Researcher: The target is a HEPN domain-containing protein from a Candidatus Bathyarchaeota archaeon: MSVSVAMHEIEAIEGLLSPYVYYSYEAERVLAALRELKDALNKMDKHRIRQVMEGLSNIESMAAPYRGYDFVEEALEHSKRLLDELRKIVEV

The starting binder is this nanobody: QVQLVETGGGLVQPGGSLRLSCTASGFVYDDYTSNWVRQAPGKGLEWLSGIRAGFNKRYYADSVKGRFTISRDNAKNTLYLQMNSLQPDDTAVYFCAKWTTPNDSLPGFIGQWIWGQGTQVTVSS

A model of the two together, with the target as the first chain:
């Protein structure tokens, strides 16, 4: 089911970024947006889901100076899969 | 208008030291992370160090840990990078950078990087 797949991808990104929340404003912003996304998914609030999807399309730009670090590349891969699942959710 | 300007680059012998400065205008360093990033000739960007102003937390890439020190002076709105024990493979253009979000309240990672124009550091005999 697309919602449970989306939750899995969110949790993977959270696991990769949570160690950096005290060191990186960017990591804190991503984690805050993921908390909002989880709430929107639990309520099936498609308007809020689409808003987070707009931010997700920006995540590669946010990551640009950090590219090459393994946890960053892994988080980006999860974010691409998450975006794909969110598209399915909002189109239905 | 937000601007970042780097200064302090130059030519230095192996083992030498330089201090880079990055002066910001159009915003106040506050609860943001400010970063130093470099680009060696023909290579991609390499993040080096960041400081989160509100927490005064500092972190470093393994390649520079122990040799480089990031700091800031809030009164001068200036970020610094003290570089010691420089070697030829530290040769690069050095940039300061920060992520900024528009005044818009959309989800928290909409925004853009603000970059300085960079300062050249050359480590050569």
């Amino acid at each position: 089911m697309s919602v449970s797949v989306a939750m899995h991808e969110i949790e993977a990104i959270e696991g990769l970024l949570s160690p950096y929340v005290y060191y990186s404003y960017e990591a804190e912003r991503v984690l805050a947006a993921l908390r909002e996304l989880k709430d929107a998914l639990n309520k099936m609030d498609k308007h809020r889901i689409r808003q987070v999807m707009e931010g997700l399309s920006n995540i590669e730009s946010m990551a640009a100076p950090y590219r090459g670090y393994d946890f960053v590349e892994e988080a980006l891969e999860h974010s691409k899969r998450l975006l794909d699942e969110l598209r399915k959710i909002v189109e239905v | 208008q937000v601007q970042l300007v780097e200064t302090g680059g130059g030519l230095v012998q192996p083992g030498g030291s330089l201090r880079l400065s990055c002066t910001a205008s159009g915003f106040v360093y506050d609860d943001y992370t400010s970063n130093w990033v470099r680009q060696a000739p023909g290579k991609g960007l390499e993040w080096l160090s960041g400081i989160r102003a509100g927490f005064n937390k500092r972190y470093y890439a393994d390649s520079v840990k122990g040799r480089f020190t990031i700091s800031r002076d809030n009164a001068k709105n200036t970020l610094y990078l003290q570089m010691n024990s420089l070697q030829p493979d530290d040769t690069a253009v050095y940039f300061c950078a920060k992520w900024t979000t528009p005044n818009d309240s959309l989800p928290g990672f909409i925004g853009q990087w603000i970059w300085g124009q960079g300062t050249q550091v050359t480590v050569s005999s």

Where do they meet?

Modeller: Every structure and outcome here is computed, not measured. Numbering runs sequentially along each chain, without an antibody scheme. The binder's CDR1 and CDR2 loops face the target between V21 and E28, CDR3 spans the helices bearing R29 and M62, and the framework meets P65, Y66 and Y69.

Researcher: Assume we mutate the binder from R to T at position 52. Is binding predicted to drop?

Modeller: Yes, it's predicted to drop sharply. In CDR2, R52 forms a salt bridge with target E28, hydrogen-bonds to the V21 backbone and lies against Y23 and Y25. Short, neutral threonine probably cannot replace that, and the variant has no reliable pose.

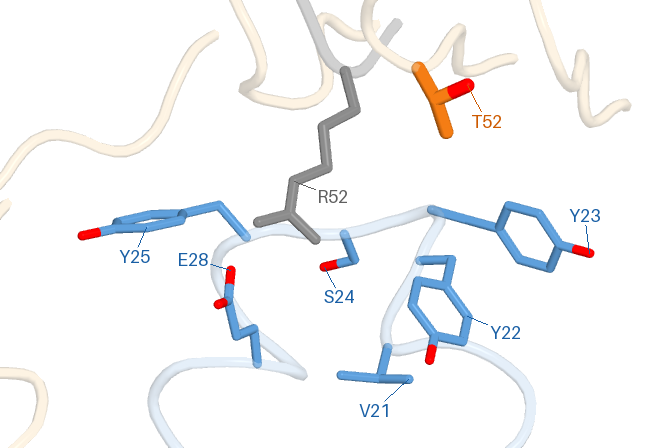
R to T at position 52, old side chain gray and new orange, with target V21, Y23, Y25 and E28 in blue. Each close-up shows one of several predicted models, with close polar atoms joined by dashes; the text follows the consensus of the predictions, so the two can differ.

Researcher: Should I worry about I to R at position 110?

Modeller: No, predicted binding stays about level. This CDR3 residue trades contact with target G55 for a salt bridge to E54, apparently an even exchange. The starting design remains the parent.

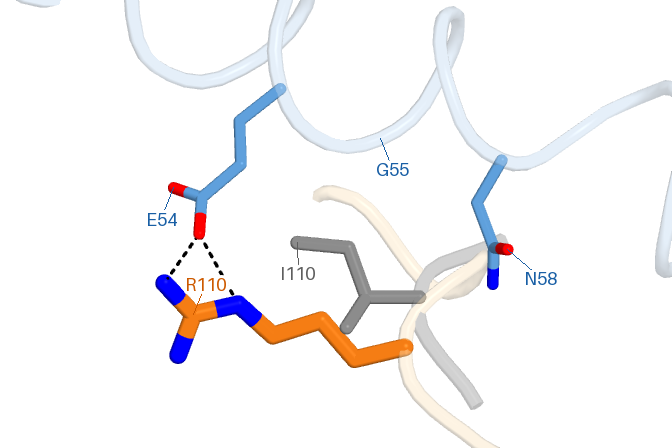
I to R at position 110, beside target E54, G55 and N58.

Researcher: Quick check on D to R at position 31, K to V at 57 and Y to I at 59: gain, loss or wash?

Modeller: A predicted gain, making this the parent. In CDR1, R31 rests on target Y25, which aspartate only grazed. In CDR2, V57 and I59 keep contact with target Y23, and I59 adds Y20. Compact hydrophobic side chains may suit these rings, but no mutation can be credited alone.

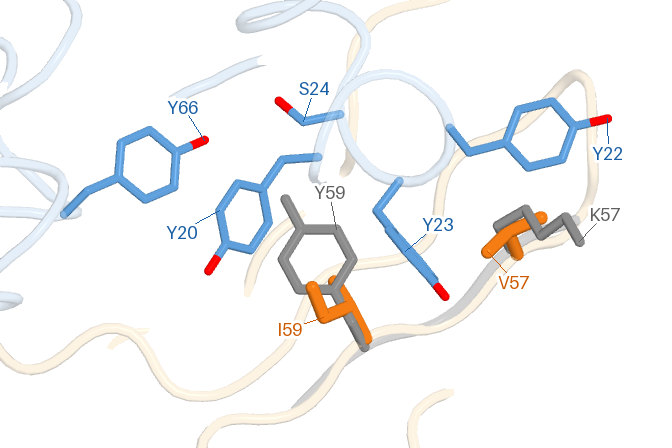
Y to I at position 59 and K to V at 57, near target Y20 and Y23.

Researcher: Is R to D at position 31 with W to D at 113 an upgrade or a downgrade?

Modeller: A large predicted downgrade, with no dependable pose. The parent's W113, in CDR3, covers target M62, P65 and Y66 and hydrogen-bonds to the S61 and M62 backbones. Aspartate probably suits that nonpolar patch poorly, though losing binder R31 may contribute.

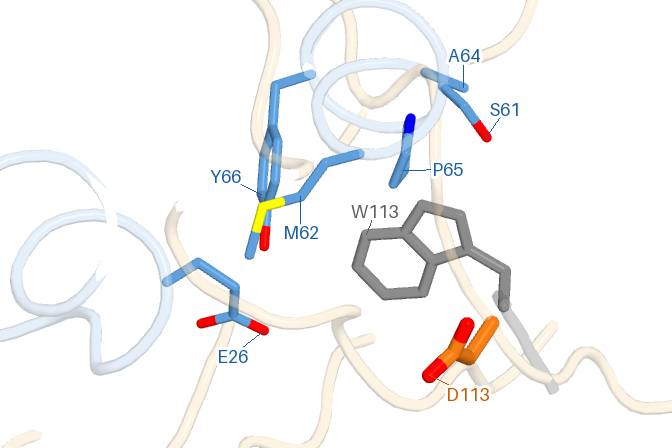
W to D at position 113, overlaid on the parent's pose by target M62, P65 and Y66.

Researcher: Suppose we introduce P to T at position 107. Does predicted binding fall?

Modeller: No, it's predicted to rise, and this becomes the parent. Proline brushed target Q51, whereas threonine brushes R29. Elsewhere, framework V37 and L45 gain contact with target P65, while CDR1 exchanges some contacts. Removing proline may let CDR3 settle differently.

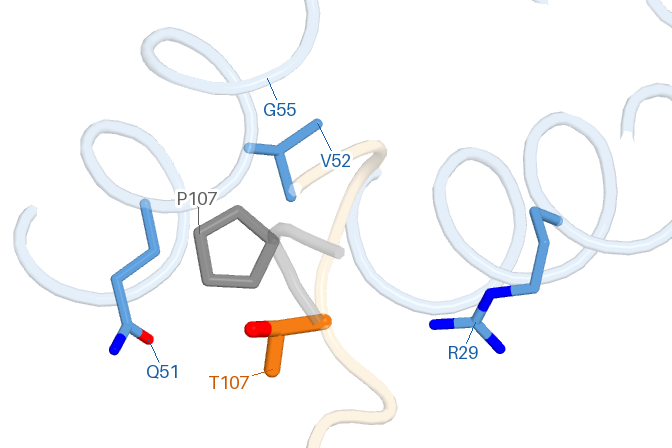
P to T at position 107, with target R29 and Q51.

Researcher: Should Q to F at position 112 with W to D at 113 concern me?

Modeller: Yes, predicted binding worsens greatly, and no pose is convincing. Binder Q112 has no stable target contact, so losing the neighbouring tryptophan's broad ring is the likelier cause.

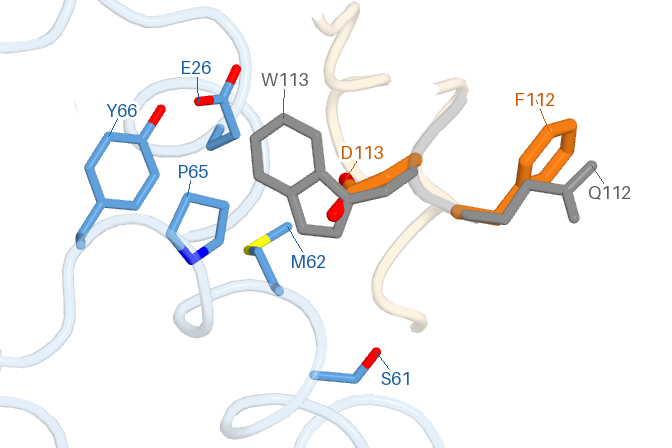
Q to F at position 112 and W to D at 113, overlaid on the parent's pose near target M62 and P65.

Researcher: R to P at position 52: gain, loss or wash?

Modeller: A heavy predicted loss, without a reliable pose. Like threonine, proline cannot form the salt bridge to target E28, and it may also distort CDR2.

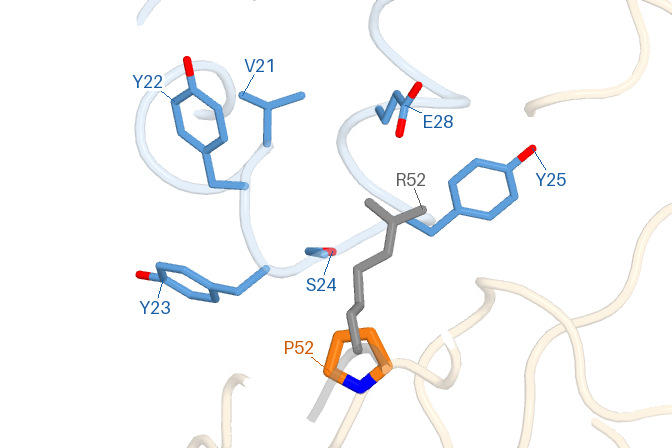
R to P at position 52, with target V21, Y23 and E28.

Researcher: Is T to G at position 33 an upgrade or a downgrade?

Modeller: A steep predicted downgrade. In CDR1, T33 hydrogen-bonds to the backbones of target Y23 and Y25, while glycine, lacking the hydroxyl, only skims Y25. Binder R31 and T101 also lose interactions with Y25, suggesting T33 helps position them.

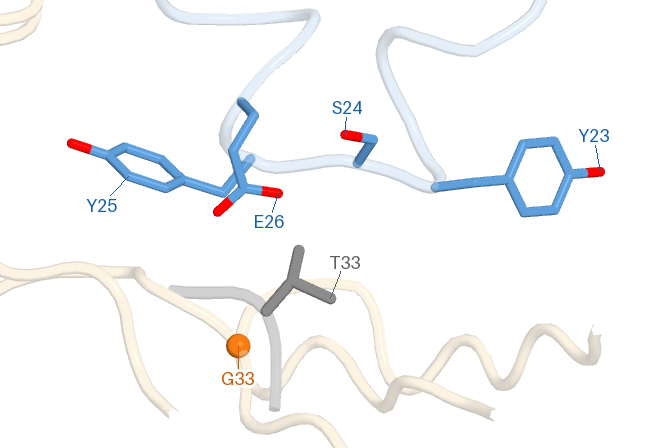
T to G at position 33, beside target Y23 and Y25.

Researcher: Assume R to D at position 31, I to Y at 59 and T to P at 101. Is binding predicted to drop?

Modeller: Yes, a large drop is predicted, with no trustworthy pose. Two mutations undo earlier changes, and proline removes the CDR3 threonine that hydrogen-bonds to target Y25. Their effects cannot be separated.

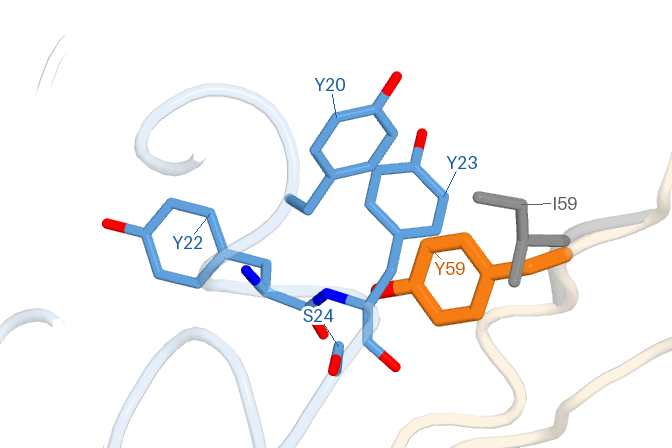
I to Y at position 59, overlaid on the parent's pose by target Y20 and Y23.

Researcher: Should I worry about N to S at position 35 with V to L at 57?

Modeller: Yes, modelled binding is much worse. In CDR1, serine loses asparagine's faint contact with target E26, while the longer L57 reaches target Y22 as well as Y23. Binder W99 and T101 lose target Y25, so either mutation may shift the fit.

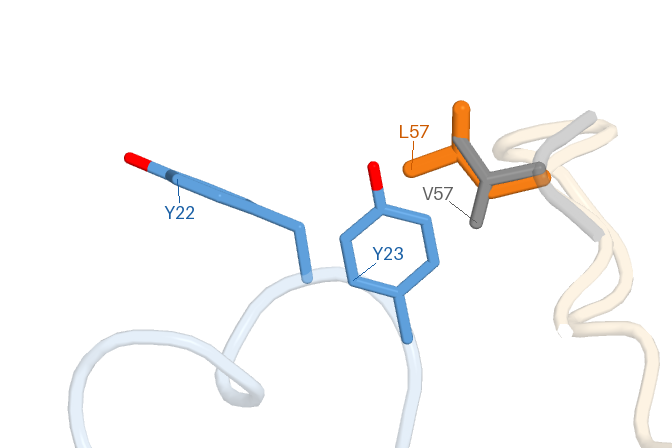
V to L at position 57, beside target Y22 and Y23.

Researcher: Quick check on R to F at position 52: gain, loss or wash?

Modeller: A large predicted loss. Phenylalanine sits against target Y22, Y23 and Y25 but lacks the E28 salt bridge and V21 hydrogen bond. Together with threonine and proline, it suggests this position needs arginine's charge and reach.

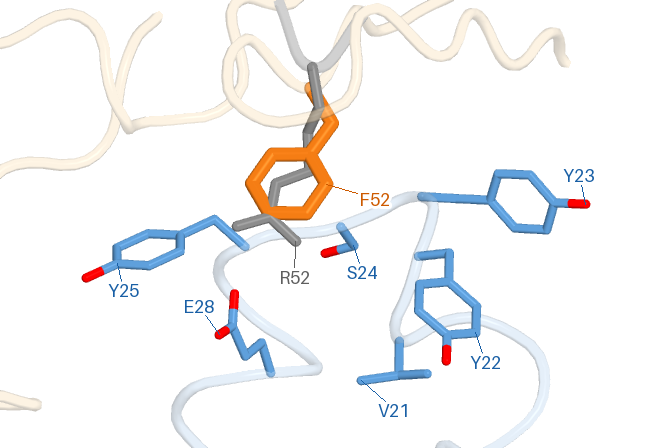
R to F at position 52, among target Y22, Y23, Y25 and E28.

Researcher: Is R to T at position 58 with W to D at 113 an upgrade or a downgrade?

Modeller: A severe predicted downgrade, with the pose unresolved. R58, in CDR2, hardly meets target Y23. Every variant carrying D113 fares this badly, which implicates it, although it never appears alone.

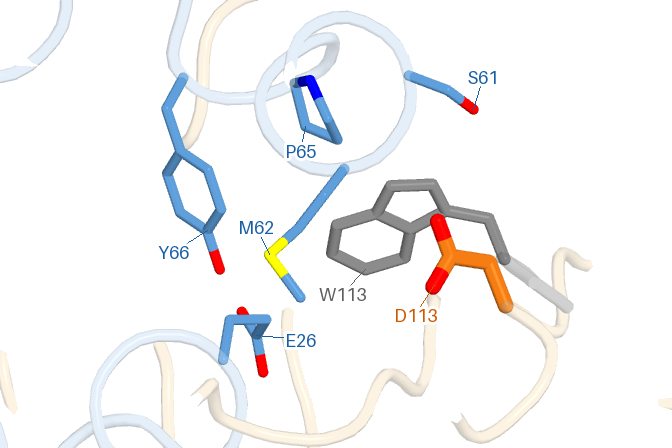
W to D at position 113, overlaid on the parent's pose near target S61, M62 and Y66.

Researcher: Suppose Y to R at position 32, G to E at 108 and F to V at 109. Does predicted binding fall?

Modeller: Yes, it's predicted to fall. Binder R32 still meets target Y25, and E108 only grazes R29. In CDR3, V109 keeps target R29 and G55 but loses V30, A33, L56 and M62. Valine may underfill that hydrophobic patch, though the other mutations could contribute.

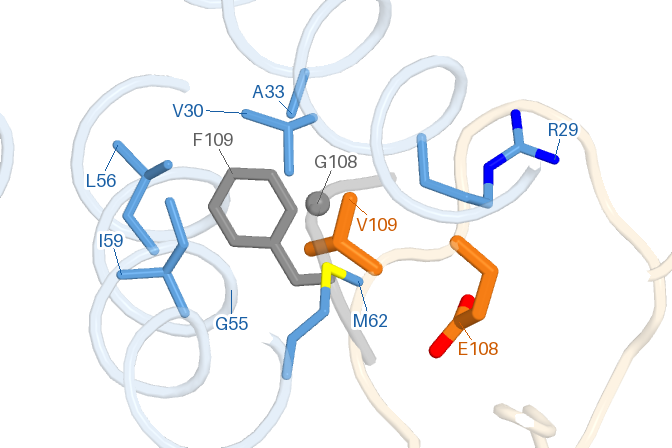
F to V at position 109 and G to E at 108, with target R29, V30, A33 and M62.

Researcher: Should G to K at position 54 with S to Y at 105 concern me?

Modeller: No, predicted binding improves, and this becomes the parent. In CDR3, Y105 makes a backbone hydrogen bond with target R29, which serine only brushed. K54, in CDR2, has no lasting target contact, like the glycine before it, but nearby R52 gains a hydrogen bond to the target's Y22 backbone. Either mutation could be responsible.

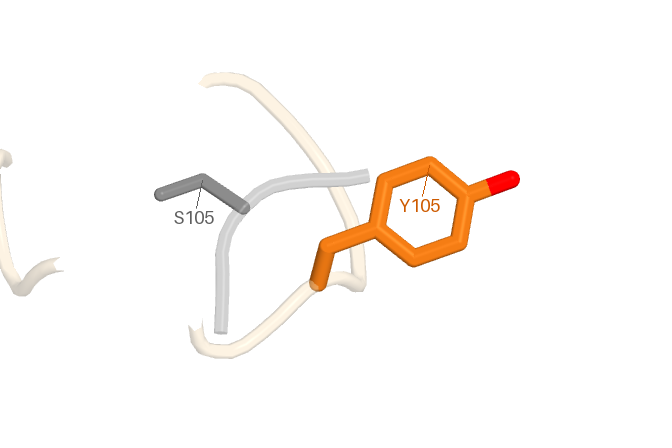
S to Y at position 105, with no target residue close enough to draw.

Researcher: D to W at position 104: gain, loss or wash?

Modeller: A large predicted loss. This CDR3 aspartate only skims target R29, and tryptophan finds no stable partner, so direct contacts explain little. Binder T101 loses its hold on target Y25, perhaps because the loop rearranges.

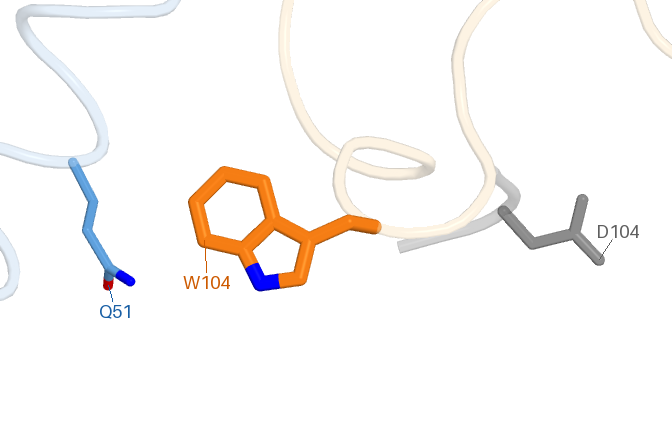
D to W at position 104, with the parent overlaid on the variant's pose and target Q51 drawn.

Researcher: Is R to D at position 31, W to M at 99 and L to Q at 106 an upgrade or a downgrade?

Modeller: A major predicted downgrade. D31 lets go of target Y25. In CDR3, M99 keeps target M62 but loses Y25 and E26, while position 106 stays peripheral. Thinner coverage of Y25 is a plausible cause.

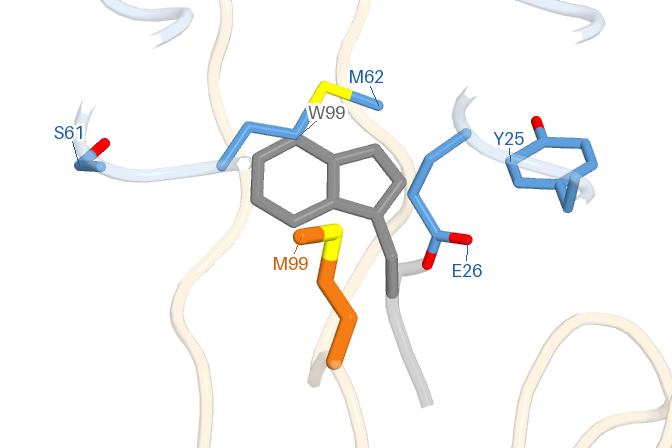
W to M at position 99, with target Y25, E26 and M62.

Researcher: Assume K to V at position 54. Is binding predicted to drop?

Modeller: Yes, it's predicted to drop steeply. Neither residue has a steady target contact, but binder T33 loses its hydrogen bonds to target Y23 and Y25. Branched valine may disfavor a loop shape that glycine and lysine allow.

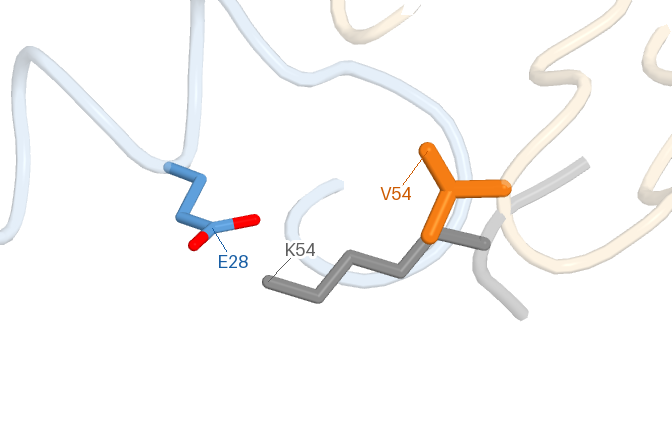
K to V at position 54, with target E28.

Researcher: Which design ranks highest?

Modeller: The one carrying R31, K54, V57, I59, Y105 and T107, which has a confidently modelled interface and far better predicted binding than the start: QVQLVETGGGLVQPGGSLRLSCTASGFVYDRYTSNWVRQAPGKGLEWLSGIRAKFNVRIYADSVKGRFTISRDNAKNTLYLQMNSLQPDDTAVYFCAKWTTPNDYLTGFIGQWIWGQGTQVTVSS

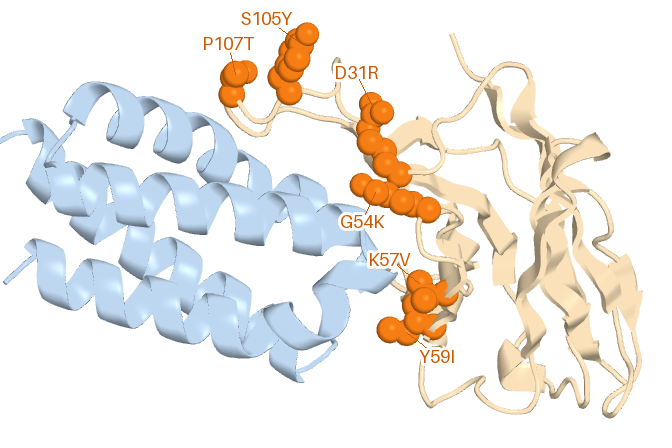
The whole final complex, target pale blue and binder pale orange, with side chains that differ from the start as orange spheres.

Researcher: What does this target want from a binder?

Modeller: The predictions favor arginine at binder position 52 to pair with target E28, and threonine at 33 to hydrogen-bond to the target backbone. On the evidence of combined mutations, they also favor large aromatics at 99, 109 and 113 around target M62, arginine at 31 against Y25, and compact hydrophobic residues at 57 and 59 against Y23.

They disfavor losing the charge at 52 and, less certainly, placing aspartate at 113. Several poorer variants loosen binder T101 from target Y25, so that contact looks worth preserving. Even positions with little direct contact need care, as valine at 54 and tryptophan at 104 are both predicted to cost heavily.